The target was a Brix domain-containing ribosomal biogenesis protein from an unclassified member of Candidatus Micrarchaeota; proteins of this family take part in ribosome assembly. The chemical problem at the chosen site was an excess of positive charge. One helix presented R15, K16, R19 and R23, and nearby loops added K9, K33, K87, K89 and R90. Such side chains are long, mobile and well hydrated, so a binder must repay the cost of taking them out of water. Between them lay smaller features of other kinds: the polar stretch C28, D29 and N30, the flexible G32 and G88, and the aromatic rings of W20 and W83.

Target sequence: MLFVTTSRKPGALTRKLSRWMGRFLGDCDNRGKSPLGDMVERARKKGYKRLLLVYEKNGNPAELVFYEGDWLEPSVAIDGIRWNETKGKRVPHAAFVQAMDEAGEKIAELFALEEPEGGAVKIKASADRISFEYEGESVGPVLKTRLVENGGTTVD

The binder was a minibinder of 63 residues, with three helices and a loop before the third.

Starting design: SPEDMTDEELKAEFEGYLEQLRALVENGASEDEINALVSEINNRYQYFPSLEDYFEVVEEIIQ

Backbone model:
Amino acid sequence: MLFVTTSRKPGALTRKLSRWMGRFLGDCDNRGKSPLGDMVERARKKGYKRLLLVYEKNGNPAELVFYEGDWLEPSVAIDGIRWNETKGKRVPHAAFVQAMDEAGEKIAELFALEEPEGGAVKIKASADRISFEYEGESVGPVLKTRLVENGGTTVD
Amino acid sequence: SPEDMTDEELKAEFEGYLEQLRALVENGASEDEINALVSEINNRYQYFPSLEDYFEVVEEIIQ
């Protein structure tokens, strides 16, 4: 399970994506001005080892970065987001990654989720795309993505 | 527990939080105090997609 947060002083779209992902990954918390160390401590107190951080560029979600003792590689750049118009559908508090290709396998390692026994959100991951599926239906956003192998590029 | 509440009850309760948040912002509360209330709101309501429009109001208040 993952503790989801954001860069400091996030915009509305970044908070929205963070809340969405936290629903099925584990938990989400508001970052505010808190330094990374404070967020790591909050996650640890709640029993999480790994954090997912949603970082911004020009007020928009731009990168997924993973942290566990240090920054993990690769990071996931977000080049675009298309939100699903079907709002209000509840999803279970469980997820796993379905890797569609070799890049998807790297993304699956970053999320480090085990397939649960019951219902779960399926995170479909590929070289250029992350999408979410539940009970055969698209849920949440479709992220246009690419892996960034150079760790620490723009991470605070 | 929020899981035992109807959407109507949740929305009414969230509106109370929105009034508190507006008051903090209007009274010039610190960023730390505002962020603490936003965190409390998030912890209570983040799992209810029907409340997403209310989170949009949170963003309007604190921008």

Every structure and every binding effect described here was computed by a model, and none was measured in the laboratory. Each design altered the best one so far, called the reference.

### Design 1: E59->L

E59, on the binder's helix 3, lay against A12 and R15 of the target and formed a salt bridge with R15. The change to leucine was predicted to diminish binding greatly, and the starting design remained the reference. The model no longer placed the binder with confidence, so no new contacts could be read. A likely reason is that leucine, being uncharged, could not pair with R15.

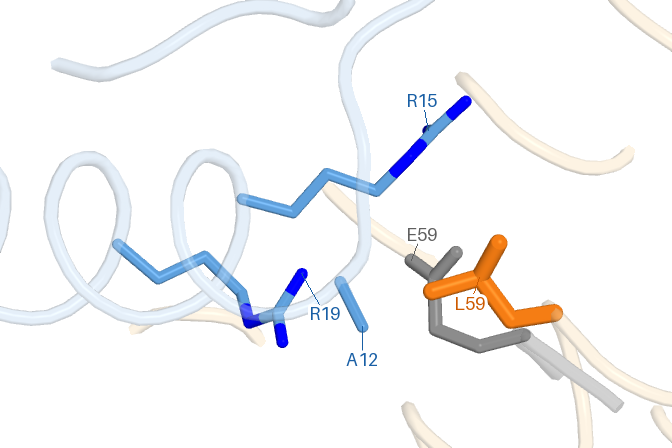
E59->L in close-up with target residues A12, R15 and R19; the old side chain is gray, the new one orange and the target blue. Only one of the repeated predictions is pictured each time, with dashes for its possible hydrogen bonds; the text follows the consensus of the predictions, so the two can differ.

### Design 2: E31->D/N43->Y

Both positions were on helix 2. E31 formed salt bridges with the target's K9 and K33 and rested against K33, while N43 made only slight contact with C28, D29 and K46. Together the changes were predicted to diminish binding greatly, and neither was kept. No reliable placement was obtained. Aspartate keeps the negative charge of glutamate, so the bulk of tyrosine may have mattered more, but the pair does not separate the two effects.

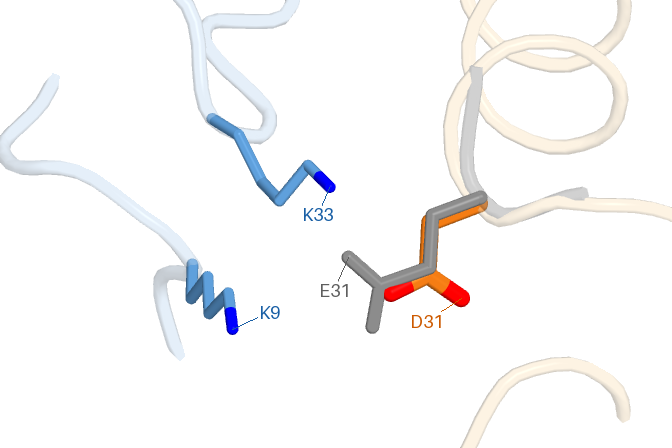
E31->D laid onto the reference's pose, with target residues K9 and K33.

### Design 3: F48->Y

F48, in the loop before helix 3, placed its ring against R90 of the target. Tyrosine differs only by an added hydroxyl group, yet the change was predicted to diminish binding, and F48 was retained. Y48 kept only a marginal contact with R90. The more polar ring may have been less suited to this packing.

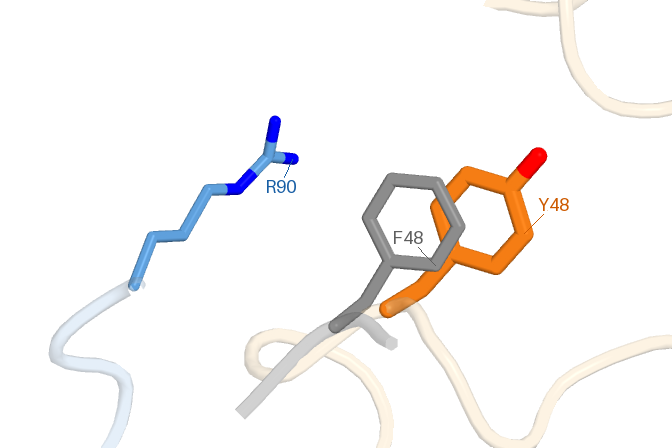
F48->Y beside target residue R90.

### Design 4: S50->E

S50, near the start of helix 3, had only a slight contact with G88 of the target. Its change to glutamate was predicted to boost binding, and E50 was carried forward in a new reference. E50 formed a salt bridge with R90, the probable source of the gain, since the site is rich in positive charge. There were exchanges elsewhere: D7 gave up its own salt bridge with R90, S39 lost a hydrogen bond to D29, and P49 moved from R23 onto K89.

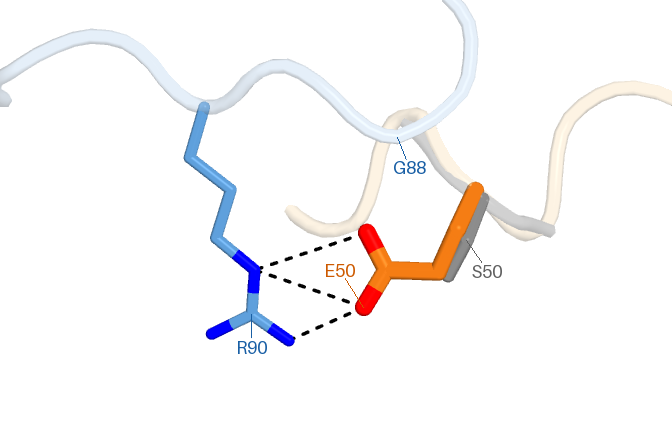
S50->E with target residues G88 and R90.

### Design 5: N42->E

N42, on helix 2, used its side chain to hydrogen-bond to the backbone of C28 in the target. With glutamate here, predicted binding was essentially unchanged, and the reference kept N42. E42 packed against R19, formed a salt bridge with it, and hydrogen-bonded to the backbone of N30; Q46 also came to rest on C28. The new charge pairing was perhaps offset by the loss of the bond to C28.

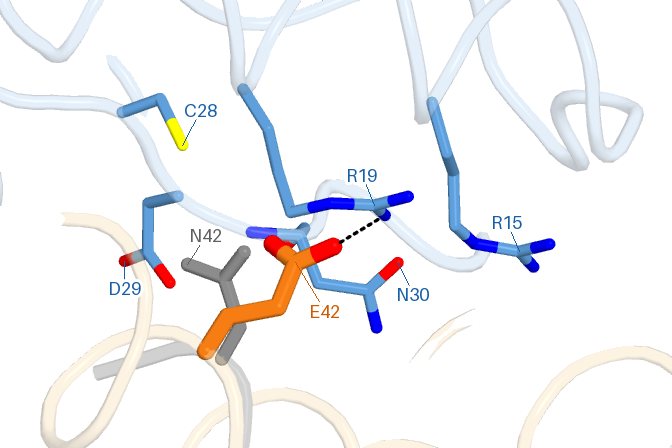
N42->E with target residues R15, R19, C28, D29 and N30.

### Design 6: P49->K

P49, at the start of helix 3, packed against the target's K89 and R90. Replacing it with lysine was predicted to diminish binding severely, so proline stayed. The pose became too uncertain for its contacts to be read. Lysine is long and charged, and probably could not replace proline's compact, nonpolar surface.

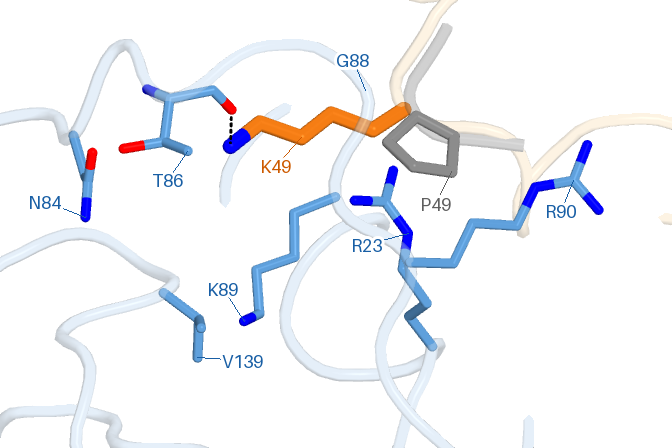
P49->K with target residues R23, N84, T86, G88, K89, R90 and V139.

### Design 7: E31->Q/S39->Y

These changes again fell on helix 2. E31 packed on the target's K33 and formed a salt bridge with it, and S39 hydrogen-bonded to N30. The pair was predicted to diminish binding by a large margin, and the reference was left as it was. The model gave no dependable arrangement of the complex. Glutamine removed a negative charge and tyrosine added bulk; either might have been responsible, and this design cannot tell them apart.

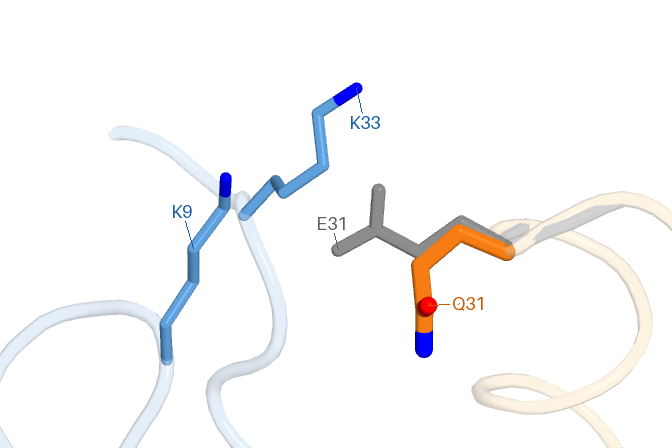
E31->Q laid onto the reference's pose, with target residues K9 and K33.

### Design 8: P49->D

The same proline, packed on K89 and R90, was now exchanged for aspartate, whose charge is opposite to theirs. Binding was nonetheless predicted to diminish greatly, and P49 was kept. Once more the placement was not trustworthy. Attraction between charges apparently could not make up for the loss of proline's nonpolar contact.

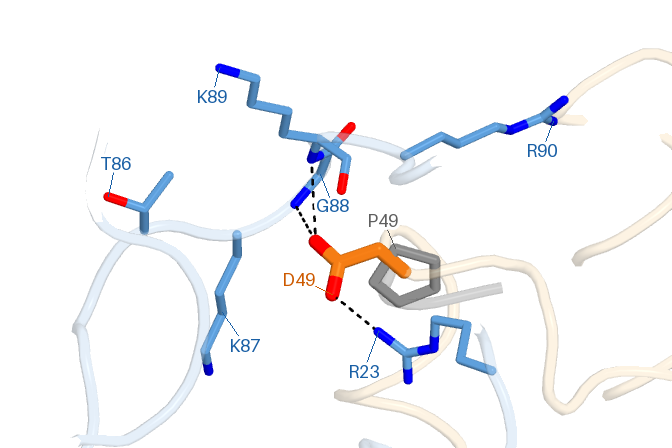
P49->D with target residues R23, T86, K87, G88, K89 and R90.

### Design 9: N35->L

N35, on helix 2, met the target through its backbone, which hydrogen-bonded to N30. Leucine was predicted to diminish binding greatly, and N35 remained. L35 made only weak contact with N30 and G32. S39 gained a hydrogen bond to D29 and E59 a salt bridge with R19, but Q46 lost its bond to the backbone of C28. A nonpolar side chain probably had little to gain beside this polar loop.

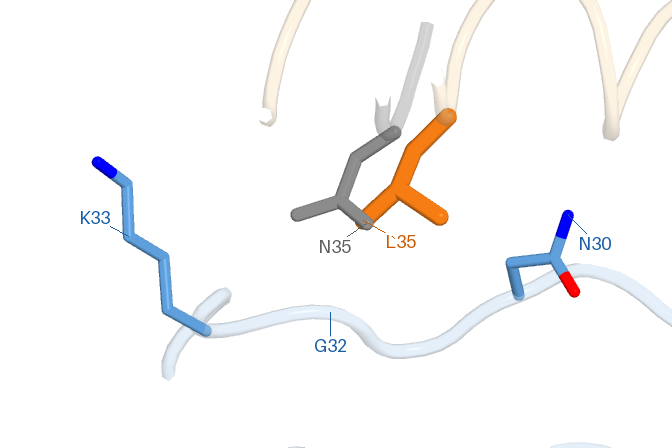
N35->L with target residues N30, G32 and K33.

### Design 10: N43->G/P49->G

N43 made slight contact with C28 and D29 of the target, and P49 packed on K89 and R90. The double change to glycine was predicted to diminish binding strongly, and both original residues were retained. The complex was not modelled with confidence. Glycine has no side chain with which to keep the packing at position 49, a plausible cause, although the share owed to N43 is unknown.

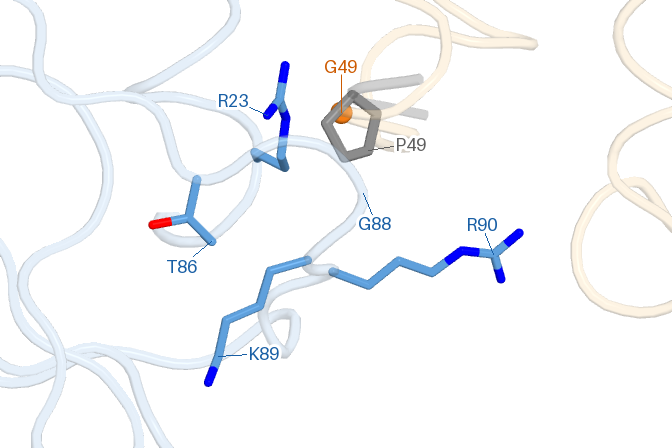
P49->G with target residues R23, T86, G88, K89 and R90.

### Design 11: Y47->K

Y47, in the loop before helix 3, packed on the target's R23 and H93, and its side chain hydrogen-bonded to the backbone of G26. Lysine was predicted to diminish binding greatly, and Y47 stayed in the reference. No settled pose emerged. The loss of the aromatic ring is the likeliest reason.

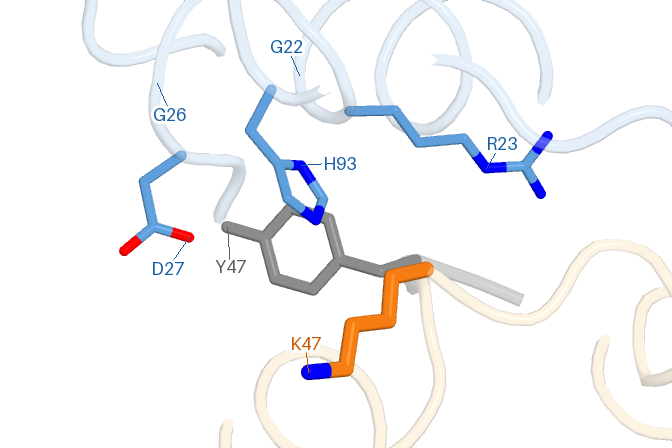
Y47->K with target residues G22, R23, G26, D27 and H93.

### Design 12: Y47->T/F48->E

Here both loop aromatics were replaced: Y47, with its contacts to R23, H93 and G26, and F48, which packed on R90. The pair was predicted to diminish binding greatly and was not adopted. The model could not settle on a placement. Both rings were gone, and the negative charge offered to R90 evidently did not compensate, though the two changes cannot be judged separately.

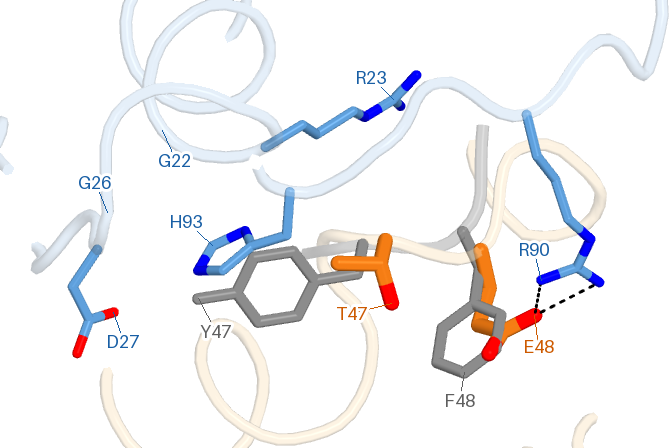
Y47->T/F48->E with target residues G22, R23, G26, D27, R90 and H93.

### Design 13: N35->R/E52->Q

N35 hydrogen-bonded to N30 through its backbone, and E52, on helix 3, formed salt bridges with the target's R19 and R23. Changed together, they were predicted to diminish binding greatly, and the reference stood. The resulting pose was too doubtful to interpret. Both changes made the binder more positive, which probably suited a basic surface poorly.

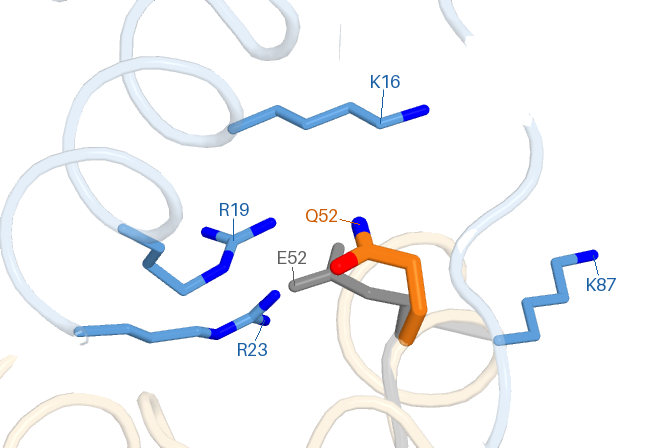
E52->Q laid onto the reference's pose, with target residues K16, R19, R23 and K87.

### Design 14: E50->P

E50, carried since the fourth design, held a salt bridge with R90. Proline in its place was predicted to diminish binding greatly, and E50 was kept. P50 made only slight contact with G88. D7 regained a salt bridge with R90 and E3 a hydrogen bond to H93, but N42 and Y47 lost their bonds to the backbones of C28 and G26. The missing charge at position 50 is the simplest explanation.

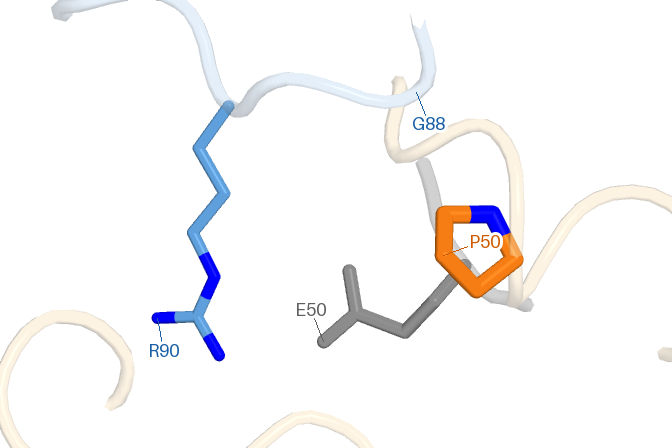
E50->P with target residues G88 and R90.

### Design 15: E19->A/N35->E

E19, on helix 1, had no lasting contact with the target, and N35 again offered its backbone hydrogen bond to N30. The pair was predicted to boost binding, and both changes entered the reference. A19 still had no lasting contact, while E35 packed on G32. E31 lost both its packing and its salt bridge with K33. Added negative charge near a basic loop may have helped, but the contacts do not show it directly, and the contribution of E19->A was not isolated.

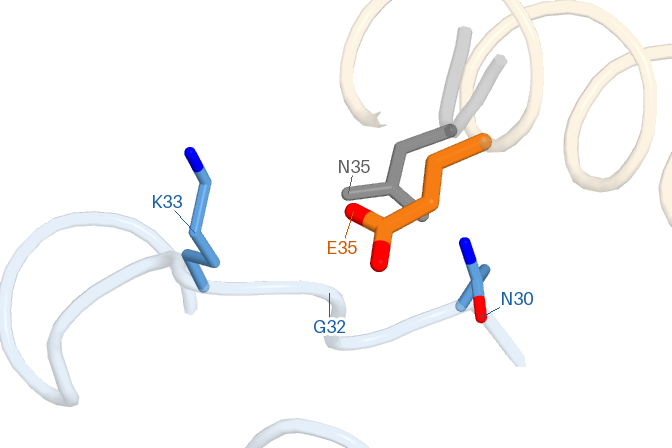
N35->E with target residues N30, G32 and K33.

### Design 16: Q46->G

Q46, in the loop before helix 3, was well connected: it packed on R19, hydrogen-bonded to D27 and to the backbone of C28, and met R23 through its own backbone. Its change to glycine was predicted to boost binding, and G46 was carried forward. G46 itself hardly met R19. N42 and Y47 lost their bonds to the backbones of C28 and G26, and Y47 its packing on H93. In return, E3 gained a salt bridge with R23, a backbone hydrogen bond to R90 and a hydrogen bond to H93. The new charge pairing at E3 may account for the gain.

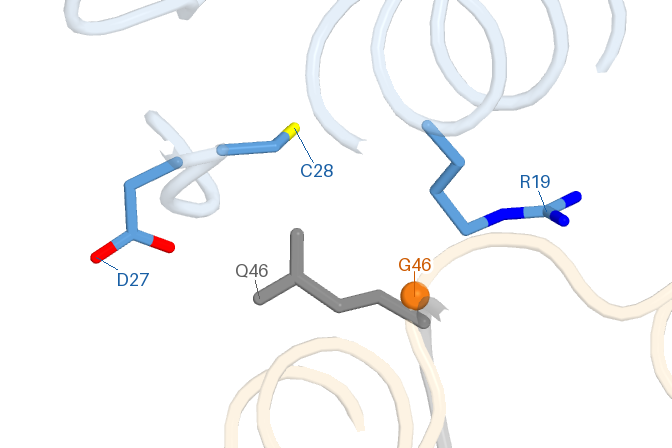
Q46->G with target residues R19, D27 and C28.

### Design 17: L10->Y/F48->W

L10, on helix 1, lay at the edge of R90, against which F48 packed. The two larger aromatics were together predicted to diminish binding greatly, and the reference was unchanged. Y10 did pack on R90, and W48 on both R23 and R90. S39 and N43 gained bonds to the backbones of N30 and C28, but S39 lost its earlier bond to N30, and the backbone bonds of E3 to R90 and of Y47 to R23 disappeared. The added size may have disturbed these neighbours.

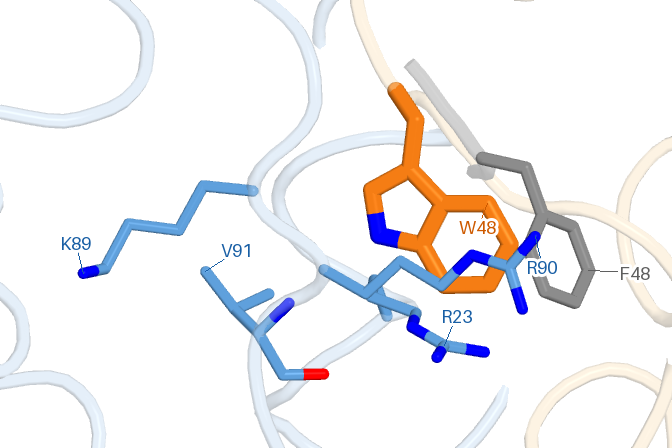
F48->W with target residues R23, K89, R90 and V91.

### Design 18: S39->N

S39, on helix 2, hydrogen-bonded to the target's N30. Asparagine was predicted to diminish binding, and S39 was retained. N39 nevertheless packed on N30 and hydrogen-bonded to its backbone and to D29, while N42 gained a bond to R19. The contacts do not explain the loss.

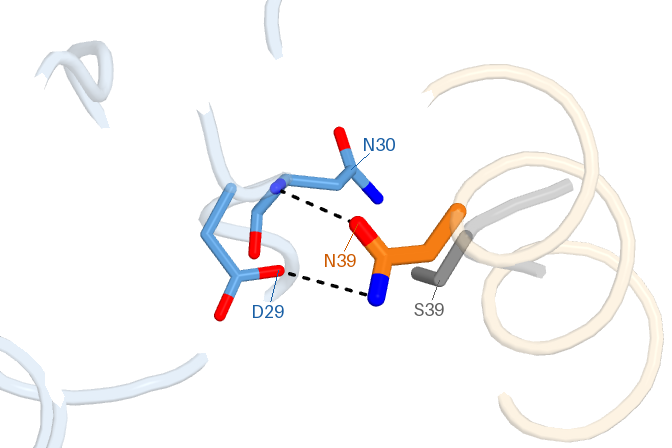
S39->N with target residues D29 and N30.

### The best design and what the target wants

The best design was therefore the sixteenth, which carried E19->A, N35->E, Q46->G and S50->E. It was predicted to bind far better than the starting design.

Final design: SPEDMTDEELKAEFEGYLAQLRALVENGASEDEIEALVSEINNRYGYFPELEDYFEVVEEIIQ

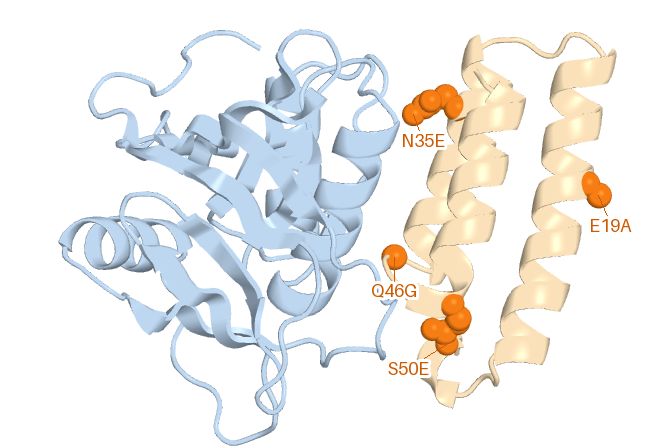
The whole final complex, with the target pale blue, the binder pale orange and the side chains that differ from the start shown as orange spheres.

The predictions favored a binder that met this basic surface with well-placed acids around a small aromatic and nonpolar centre. In the final model, E3 paired with R23, E50 with R90, E52 with R19, D53 with K87 and E59 with R15. The case for glutamate was clearest at positions 50 and 59, where single changes that removed it were costly. At 52 the evidence came only from a double change, and E3 and D53 were never varied. Glutamate was also favored at 35, where leucine fared badly, as did arginine in a pair, but its benefit was seen only alongside E19->A.

The centre needed Y47, F48 and P49. In the final model Y47 packed among K16, R19, W20, R23 and W83, F48 lay on R90, and P49 covered G88, K89 and R90. Position 47 called for an aromatic ring, and position 48 for phenylalanine in particular, since even tyrosine was predicted to be weaker. At position 49 neither lysine nor aspartate could stand in for proline. Glycine was favored at 46 and serine at 39, whereas 42 accepted asparagine or glutamate about equally. The role of E31 stayed uncertain: both pairs that altered it fared badly, yet binding was predicted to improve when its contact with K33 was lost.

The changes to avoid were those that removed acids facing arginine, added positive charge, or replaced the central nonpolar contacts with charge. Nor was a longer list of contacts a safe guide, as S39->N and the larger aromatics showed.